# A helical minibinder against a Pseudoalteromonas copper chaperone

The target was a copper chaperone from Pseudoalteromonas. Its binding site comprised a face of β-strands, rich in histidine and methionine, and the adjoining loops, including one toward the C-terminus.

Target sequence: MLRTTLGTLICAVSLLLSFYSAAHGELMVSEAKVRTFLPASESSVGYLTLMNHSDHDRVLKKVEVETLGRVEIHTHEHKNGMMQMRKLEELQVPAHQTLVFQPGGLHLMLFAPSQKLVAGEQLKMTLYFADGDRVFTQARIYNLLEQSQDNNSDEHQHHHH

The binder was a helical miniprotein of 78 residues, with this starting sequence: MNAEKVIEEVEKVKDEEGFYKFAEKAKKEIKKDLPAKGYEDFVEELEKLKESGDREKMAESLQDGAYDAEYVKWKKQQ

Here is the predicted structure of the unmutated complex.
Amino acid sequence: MLRTTLGTLICAVSLLLSFYSAAHGELMVSEAKVRTFLPASESSVGYLTLMNHSDHDRVLKKVEVETLGRVEIHTHEHKNGMMQMRKLEELQVPAHQTLVFQPGGLHLMLFAPSQKLVAGEQLKMTLYFADGDRVFTQARIYNLLEQSQDNNSDEHQHHHH
Amino acid sequence: MNAEKVIEEVEKVKDEEGFYKFAEKAKKEIKKDLPAKGYEDFVEELEKLKESGDREKMAESLQDGAYDAEYVKWKKQQ
């Protein structure tokens, strides 16, 4: 461990060797976000970008999100000429590839919140890989109505949502 | 048009009048599969976004509603 490195560079990552190794070299997660649940909805959606910088194909087995009882990985597929949603038990992440979760493609289905999700806050998200690696990221909670309320105030010249 | 098509096609609608016409068609498709209370919540969100004039957020709301409807339909087929 490089304790002599600038504190801003390594200070927070000195916690665990396995976490430190996973965060620096091989698998990176960015743009993670989860939508709040509508009052009567049993499900919500989440998205992320997953980047495999390693020379090895990797296999994502599971995603967990803090305070959510279940998270499922989903995609769309053709079945007998129809496009339909399909749950994935695992997701292949080829070497040097980036997978983007987005509407109409890969996405997370979210279930069973143990507490209300508050837009603007963050939740810890953990990705579990078949080889035992774990990747942590913060997922931003979002709600479409709060951004619309900001726009409704007519103060959106700066506009970064 | 089905829920999957709503998700893909909403981003292709460029003009304002066309967008609102598309949104009404999309609501009808979402209603087919979404339970009544879930549909009411979705419509309430969408109408508030329409009042603010935020078409980009309306498009996201339509996509989210379509995902919810598609999931309900998929679950019934399991």

All structures and binding outcomes described here came from a structure prediction model, and none was measured. Each candidate carried one replacement and was ranked against the parent sequence, meaning the best design up to that point.

## The rim along the target's C-terminal loop

The first candidate, E60D, left predicted binding about the same. Binder Glu60, on helix 4, rested against target Leu144, and aspartate kept both that contact and the charge despite being a methylene shorter. Binder Tyr67 lost touch with target Val45 at no evident cost. The starting design remained the parent sequence.

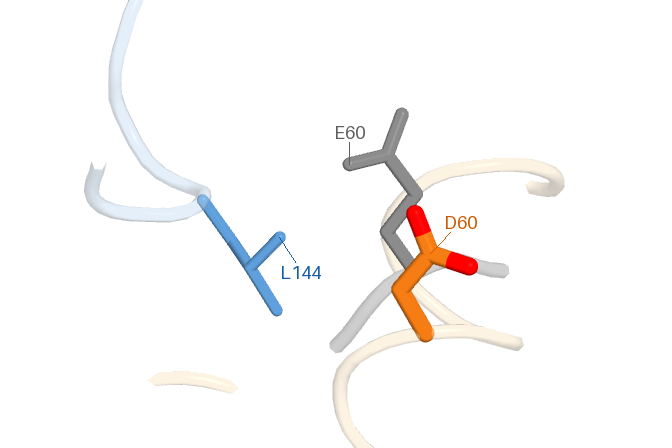
E60D beside target Leu144, with the old side chain in gray, the new one in orange and target residues in blue. Each close-up shows one of several predicted models, with close polar atoms joined by dashes; a bond that most other predictions lack is treated as absent in the text.

K57Q made no appreciable difference in silico and was not kept. Lys57, on binder helix 4, lay against target Gln147; glutamine preserved that contact, hydrogen-bonded to the same residue and reached target Ser148. Binder Asp54 also met Ser148 and binder Glu60 gained a hydrogen bond to target Tyr142, while binder Asp68 lost its salt bridge to target Arg35. The gains and the loss may have cancelled, or each may have been worth little.

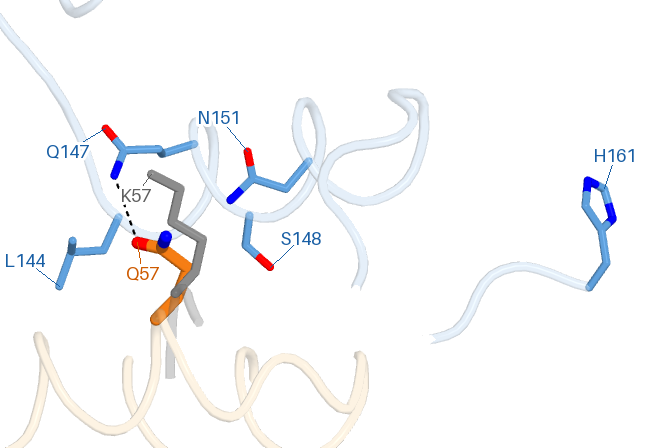
K57Q with nearby target residues, including Leu144, Gln147 and Ser148.

K48T was expected neither to help nor to hurt, and the parent sequence stood. Threonine leaned on target Leu145 from helix 3, as lysine had, which suggested that this contact needed neither a long side chain nor a positive charge. Farther off, binder Glu4 parted from target Met83, and binder Trp74 stopped packing against target His74 and Met85.

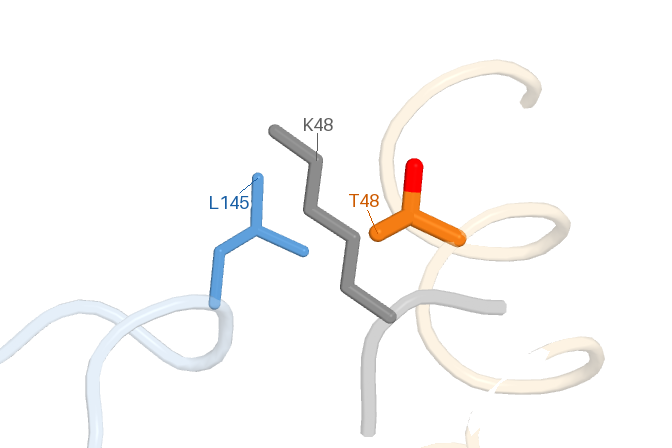
K48T next to target Leu145.

## The end of helix 4 and the strand face

Q77S performed about as well in silico as the parent sequence and was not carried forward. Gln77, near the binder's C-terminus, only grazed target Gln84, and serine found no consistent partner. There was apparently little to lose here.

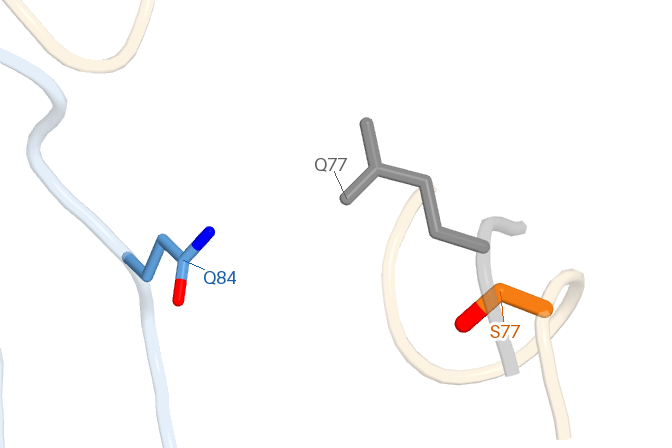
Q77S alongside target Gln84.

With Y71E, predicted binding was weaker. Binder Tyr71 lay across target His74, Met85, Met109 and Phe111, a largely nonpolar patch well suited to an aromatic ring. The model could not place the glutamate candidate reliably, so there were no new contacts to interpret. The likely cost was the loss of broad packing, together with the introduction of a carboxylate where it would be poorly solvated. Tyrosine stayed.

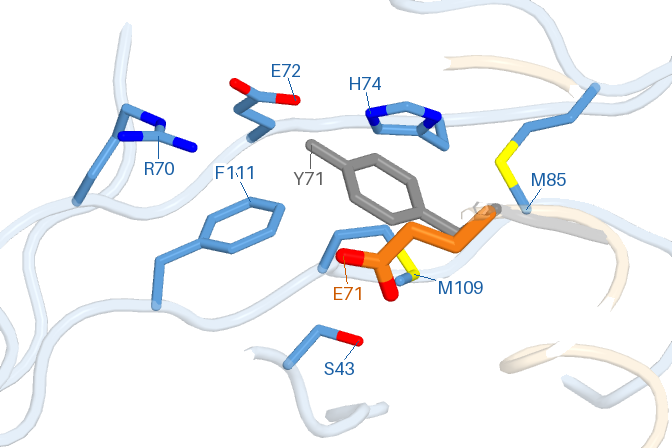
Y71E overlaid on the parent pose, among target residues including His74, Met85, Met109 and Phe111.

## Helix 3 and the start of helix 4

F42D was expected to reduce affinity and was dropped. Phe42, on binder helix 3, made only glancing contact with target Leu38, and the aspartate candidate had no dependable docked position. So light a contact hardly explained the result. The ring may also have supported the binder's own fold, which a short, charged residue with low helix propensity would do poorly.

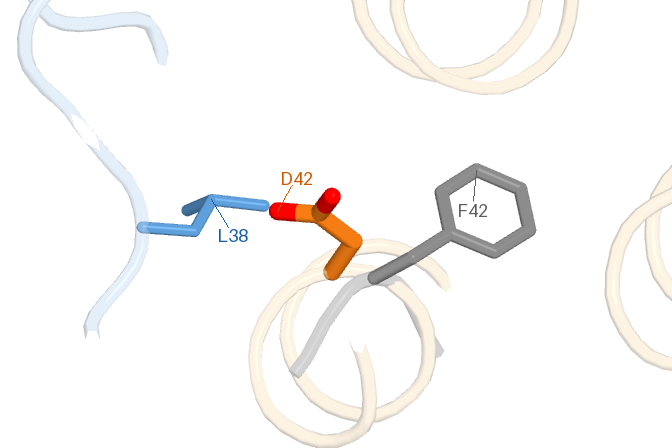
F42D superimposed on the parent pose near target Leu38.

The L49H candidate underperformed in silico. Binder Leu49 nestled against target Leu144 and Leu145, forming a small hydrophobic cluster between helix 3 and the C-terminal loop. With histidine, the arrangement of the complex became uncertain. A flat, polar imidazole was probably a poor match for two aliphatic side chains, and leucine was retained.

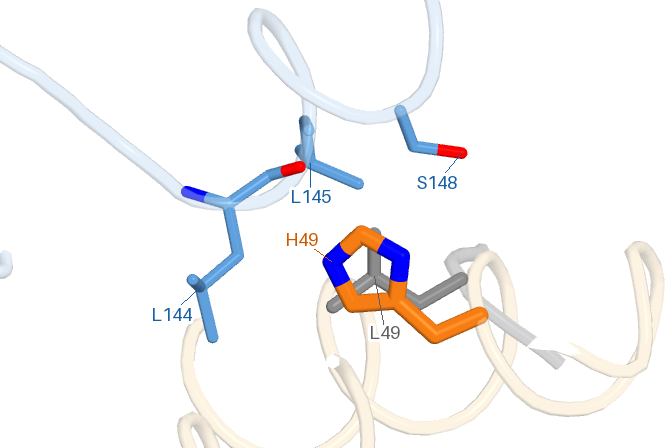
L49H with target Leu144, Leu145 and Ser148.

D54Y made the design less likely to bind, by the model, and was set aside. Asp54 sat in the binder loop between helices 3 and 4, just brushing target Ser148, and the tyrosine candidate gave no trustworthy pose. The contacts offered no explanation, although aspartate often stabilizes turns and helix starts in ways tyrosine cannot.

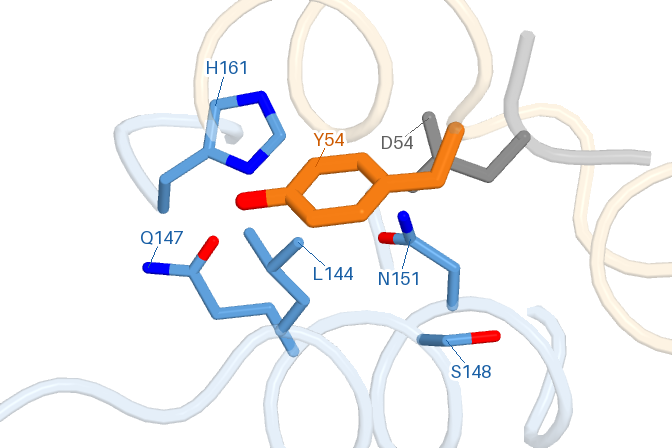
D54Y laid onto the parent pose, near target residues including Leu144, Gln147 and Ser148.

K37M was expected to hurt binding, so lysine remained. This helix 3 residue scarcely reached target Ala40, and once methionine took its place the binder could not be positioned with confidence. The replacement removed a positive charge while keeping a long side chain, but the contacts did not show why that mattered.

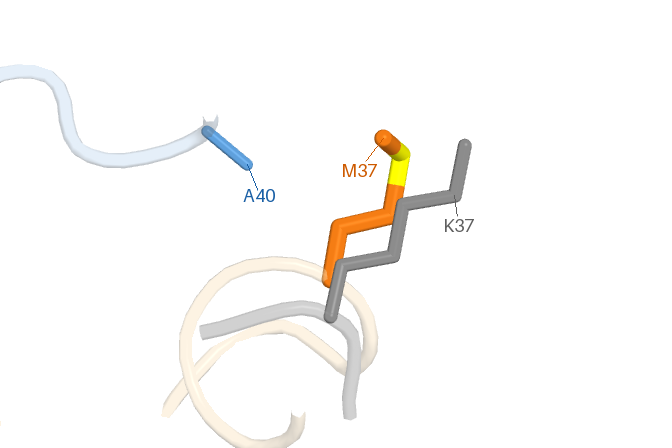
K37M close to target Ala40.

S61L weakened predicted binding and was not adopted. Ser61, on binder helix 4, was in marginal contact with target Leu144. Leucine might have seemed a natural partner for that hydrophobic neighbor, yet no reliable complex emerged. Perhaps there was too little room for a larger side chain.

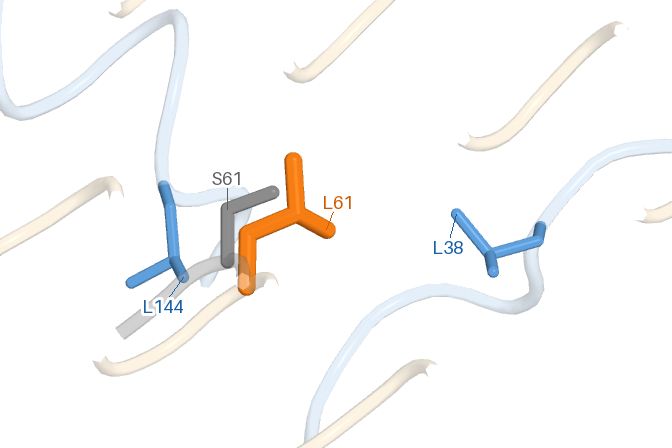
S61L with target Leu38 and Leu144.

For E56K, predicted binding was essentially unchanged, and the parent sequence was kept. Neither glutamate nor lysine held a lasting target contact from this spot early in helix 4, consistent with the tolerance for charge reversal. Elsewhere, binder Asp68 traded its salt bridge with target Arg35 for a hydrogen bond to target Ser43. Binder Glu70 and Tyr71 also lost their packing against target His76 and Met85, respectively.

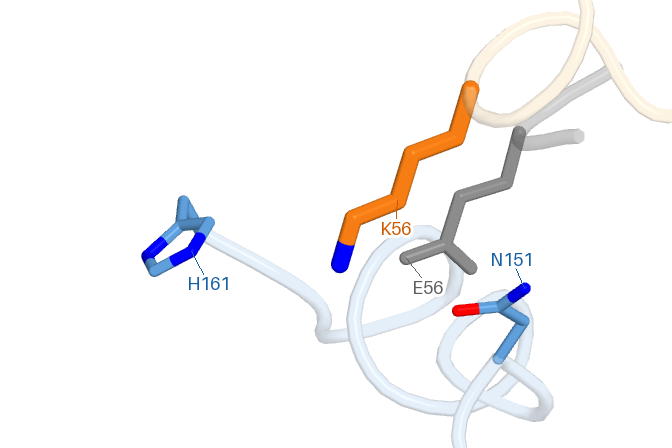
E56K shown with target Asn151 and His161.

S61W fell short of the parent sequence in silico. Where serine had lightly touched target Leu144, tryptophan left the binding mode unresolved. An aliphatic and an aromatic replacement had now both fared worse, which suggested that the position needed serine's small size or perhaps its hydroxyl. Serine stayed.

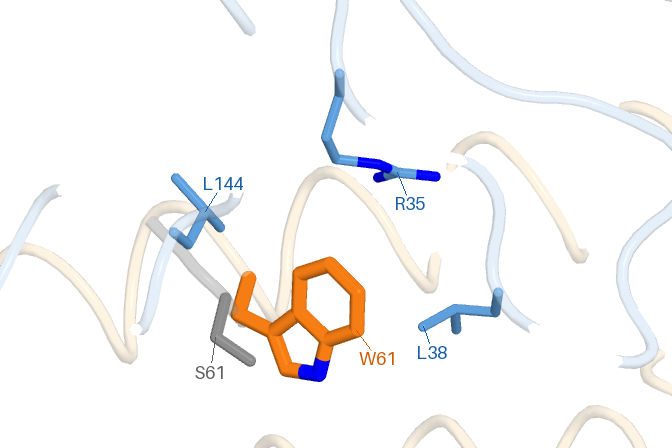
S61W among target Arg35, Leu38 and Leu144.

## Where helices 3 and 4 face the target's loops

D68L strengthened predicted binding, and this candidate became the parent sequence. Asp68, on binder helix 4, had formed a salt bridge with target Arg35, whereas leucine settled against target Ser43. Binder Asp64 gained a hydrogen bond to target Tyr47, and binder Lys75 came near target Arg70, a potentially unfavorable pairing of positive charges.

The Asp68 salt bridge had already vanished without penalty in the K57Q and E56K candidates, perhaps because binder Asp64 also paired with Arg35. Leucine plausibly supplied useful packing while avoiding the cost of stripping water from a second carboxylate.

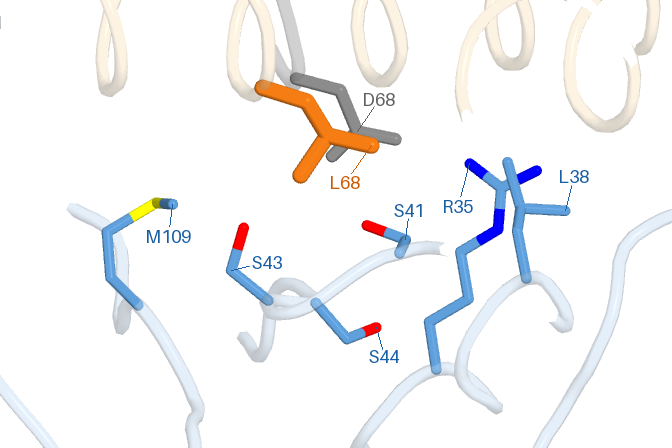
D68L amid target residues including Arg35, Leu38, Ser43 and Ser44.

S52R was expected to enhance affinity and was carried forward, making the parent sequence S52R+D68L. Ser52, on binder helix 3, had no persistent contact with the target. Arginine lay against target Leu145 and hydrogen-bonded to its backbone. Its length probably let it span a gap that serine could not, offering an aliphatic stem for packing and a guanidinium group as a hydrogen-bond donor.

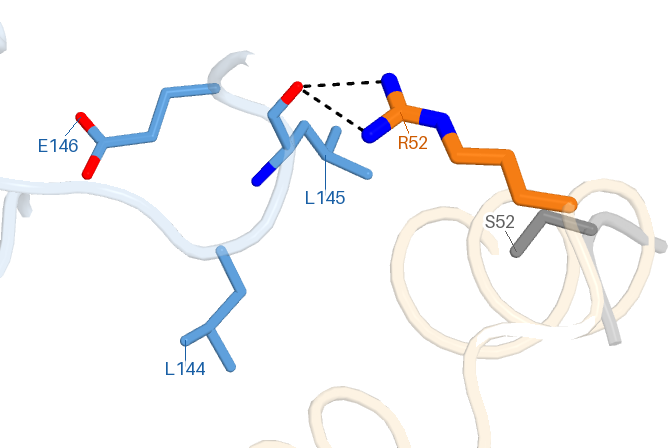
S52R beside target Leu144, Leu145 and Glu146.

## Around target Pro103 and Leu145

Y67S made predicted binding far weaker and was discarded. Tyr67, on binder helix 4, had fitted against target Val45, His76, Pro103 and His107, with hydrogen bonds to His107 and the backbone of target Gly104. The serine candidate could not be docked with any certainty. Serine still offered a hydroxyl, but probably lacked the nonpolar bulk to cover this surface.

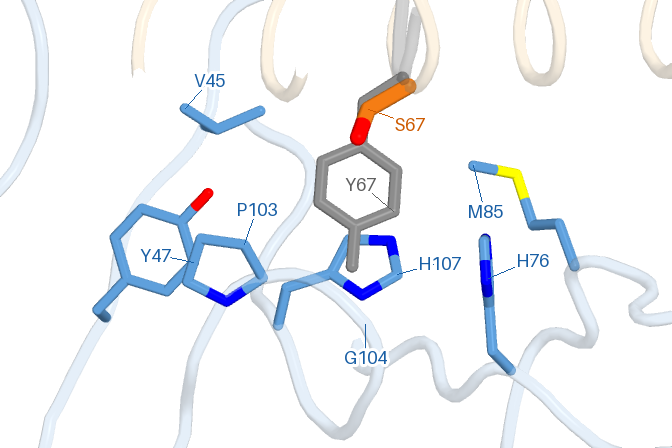
Y67S overlaid on the parent pose, with target residues including Val45, His76, Pro103, Gly104 and His107.

R52H lowered the modelled likelihood of binding, so arginine was retained. Histidine lost both the packing against target Leu145 and the hydrogen bond to its backbone, and merely skimmed target Gln149. Taken with the original serine, this supported the inference that reach mattered at binder position 52.

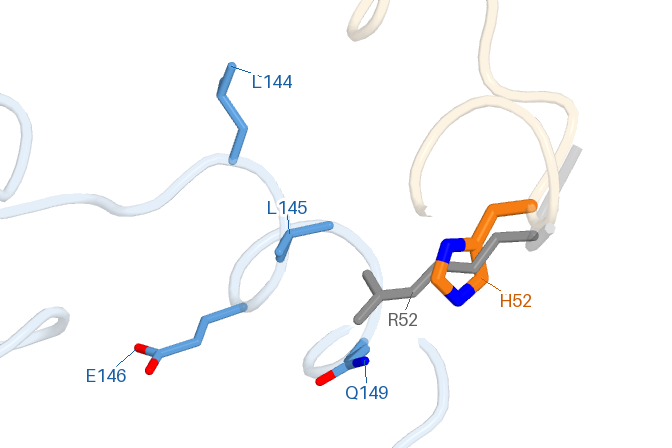
R52H with target Leu144, Leu145, Glu146 and Gln149.

Y67I made predicted binding far stronger and entered the parent sequence. Isoleucine kept the packing against target Val45 and Pro103, but gave up tyrosine's contacts with target His76 and His107 and its hydrogen bond to target Gly104. Those polar interactions were evidently dispensable, and a compact hydrophobe may have fitted the valine and proline better.

Contacts also shifted around the start of helix 3. Binder Pro35 met target Ala40, binder Phe42 engaged target Leu38, and binder Gly38 formed a main-chain hydrogen bond with target Pro39. Meanwhile, binder Asp41 released Leu38 and the Ala40 backbone, and binder Ile7 left target His76. Some of the gain may therefore have come from a change in how the whole binder sat.

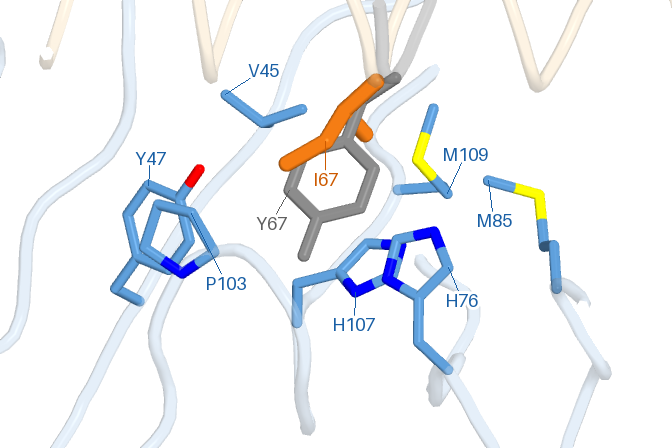
Y67I among target residues including Val45, His76, Pro103 and His107.

I7W underperformed by a wide margin in silico and was not kept. Ile7, on binder helix 1, touched target Pro103; tryptophan maintained that contact and extended to target Gly104. However, the contacts just gained by binder Pro35, Gly38 and Phe42 disappeared. Binder Asp41 returned to target Leu38 and the Ala40 backbone, and binder Lys37 also met Ala40. The bulky indole may have levered the binder out of its more favorable seating, outweighing any local gain.

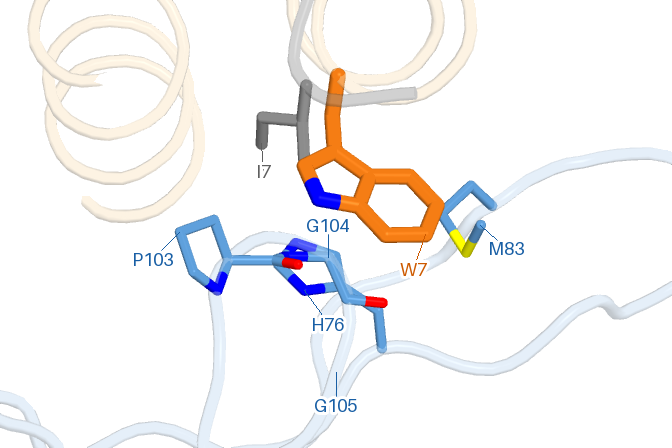
I7W near target His76, Met83, Pro103, Gly104 and Gly105.

## The interface as a whole

The best design was S52R+Y67I+D68L. It far outperformed the starting design in silico, and its interface was predicted with confidence.

Final sequence: MNAEKVIEEVEKVKDEEGFYKFAEKAKKEIKKDLPAKGYEDFVEELEKLKERGDREKMAESLQDGAILAEYVKWKKQQ

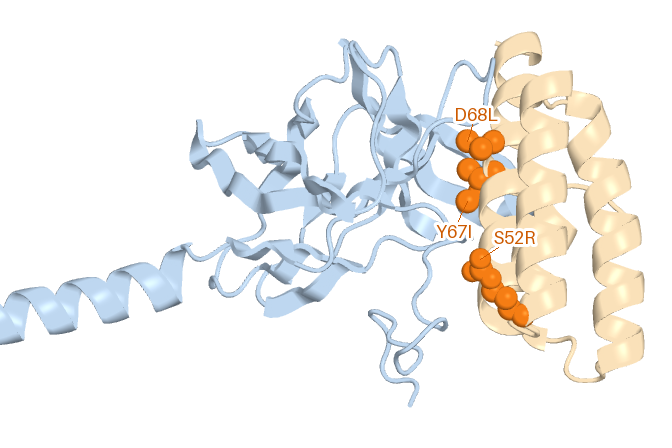
The final complex, with the target in pale blue, the binder in pale orange and the side chains changed by S52R+Y67I+D68L as orange spheres.

The predictions favored a binder that presented a largely nonpolar stripe of helix 4 to the target. That meant a compact hydrophobe at binder position 67 against target Val45 and Pro103, and leucine at 68, which in the final complex lay against target Leu38, Ser44 and Val45. It also meant an aromatic ring at 71 over target His74, Met85, Met109 and Phe111. Alongside these, binder Asp64 bonded to target Arg35, Tyr47 and Tyr142, while binder Glu70 and Trp74 held the backbone of target Met85, although no replacement tested those three positions.

On helix 3, the model preferred leucine at position 49 against target Leu144 and Leu145, and a long hydrogen-bond donor, arginine, at 52 to reach the Leu145 backbone. It also favored keeping binder Phe42, Lys37 and Asp54, each on the evidence of a single alternative. The replacements tried at binder positions 48, 56, 57, 60 and 77 made little difference.

The changes to avoid, by these predictions, were acidic residues at binder positions 42 and 71, histidine at 49 or 52, a tiny polar side chain at 67, and added bulk at 7 or 61. Overall, the model favored nonpolar side chains sized to the surface they covered, even at the expense of an existing salt bridge or hydrogen bond.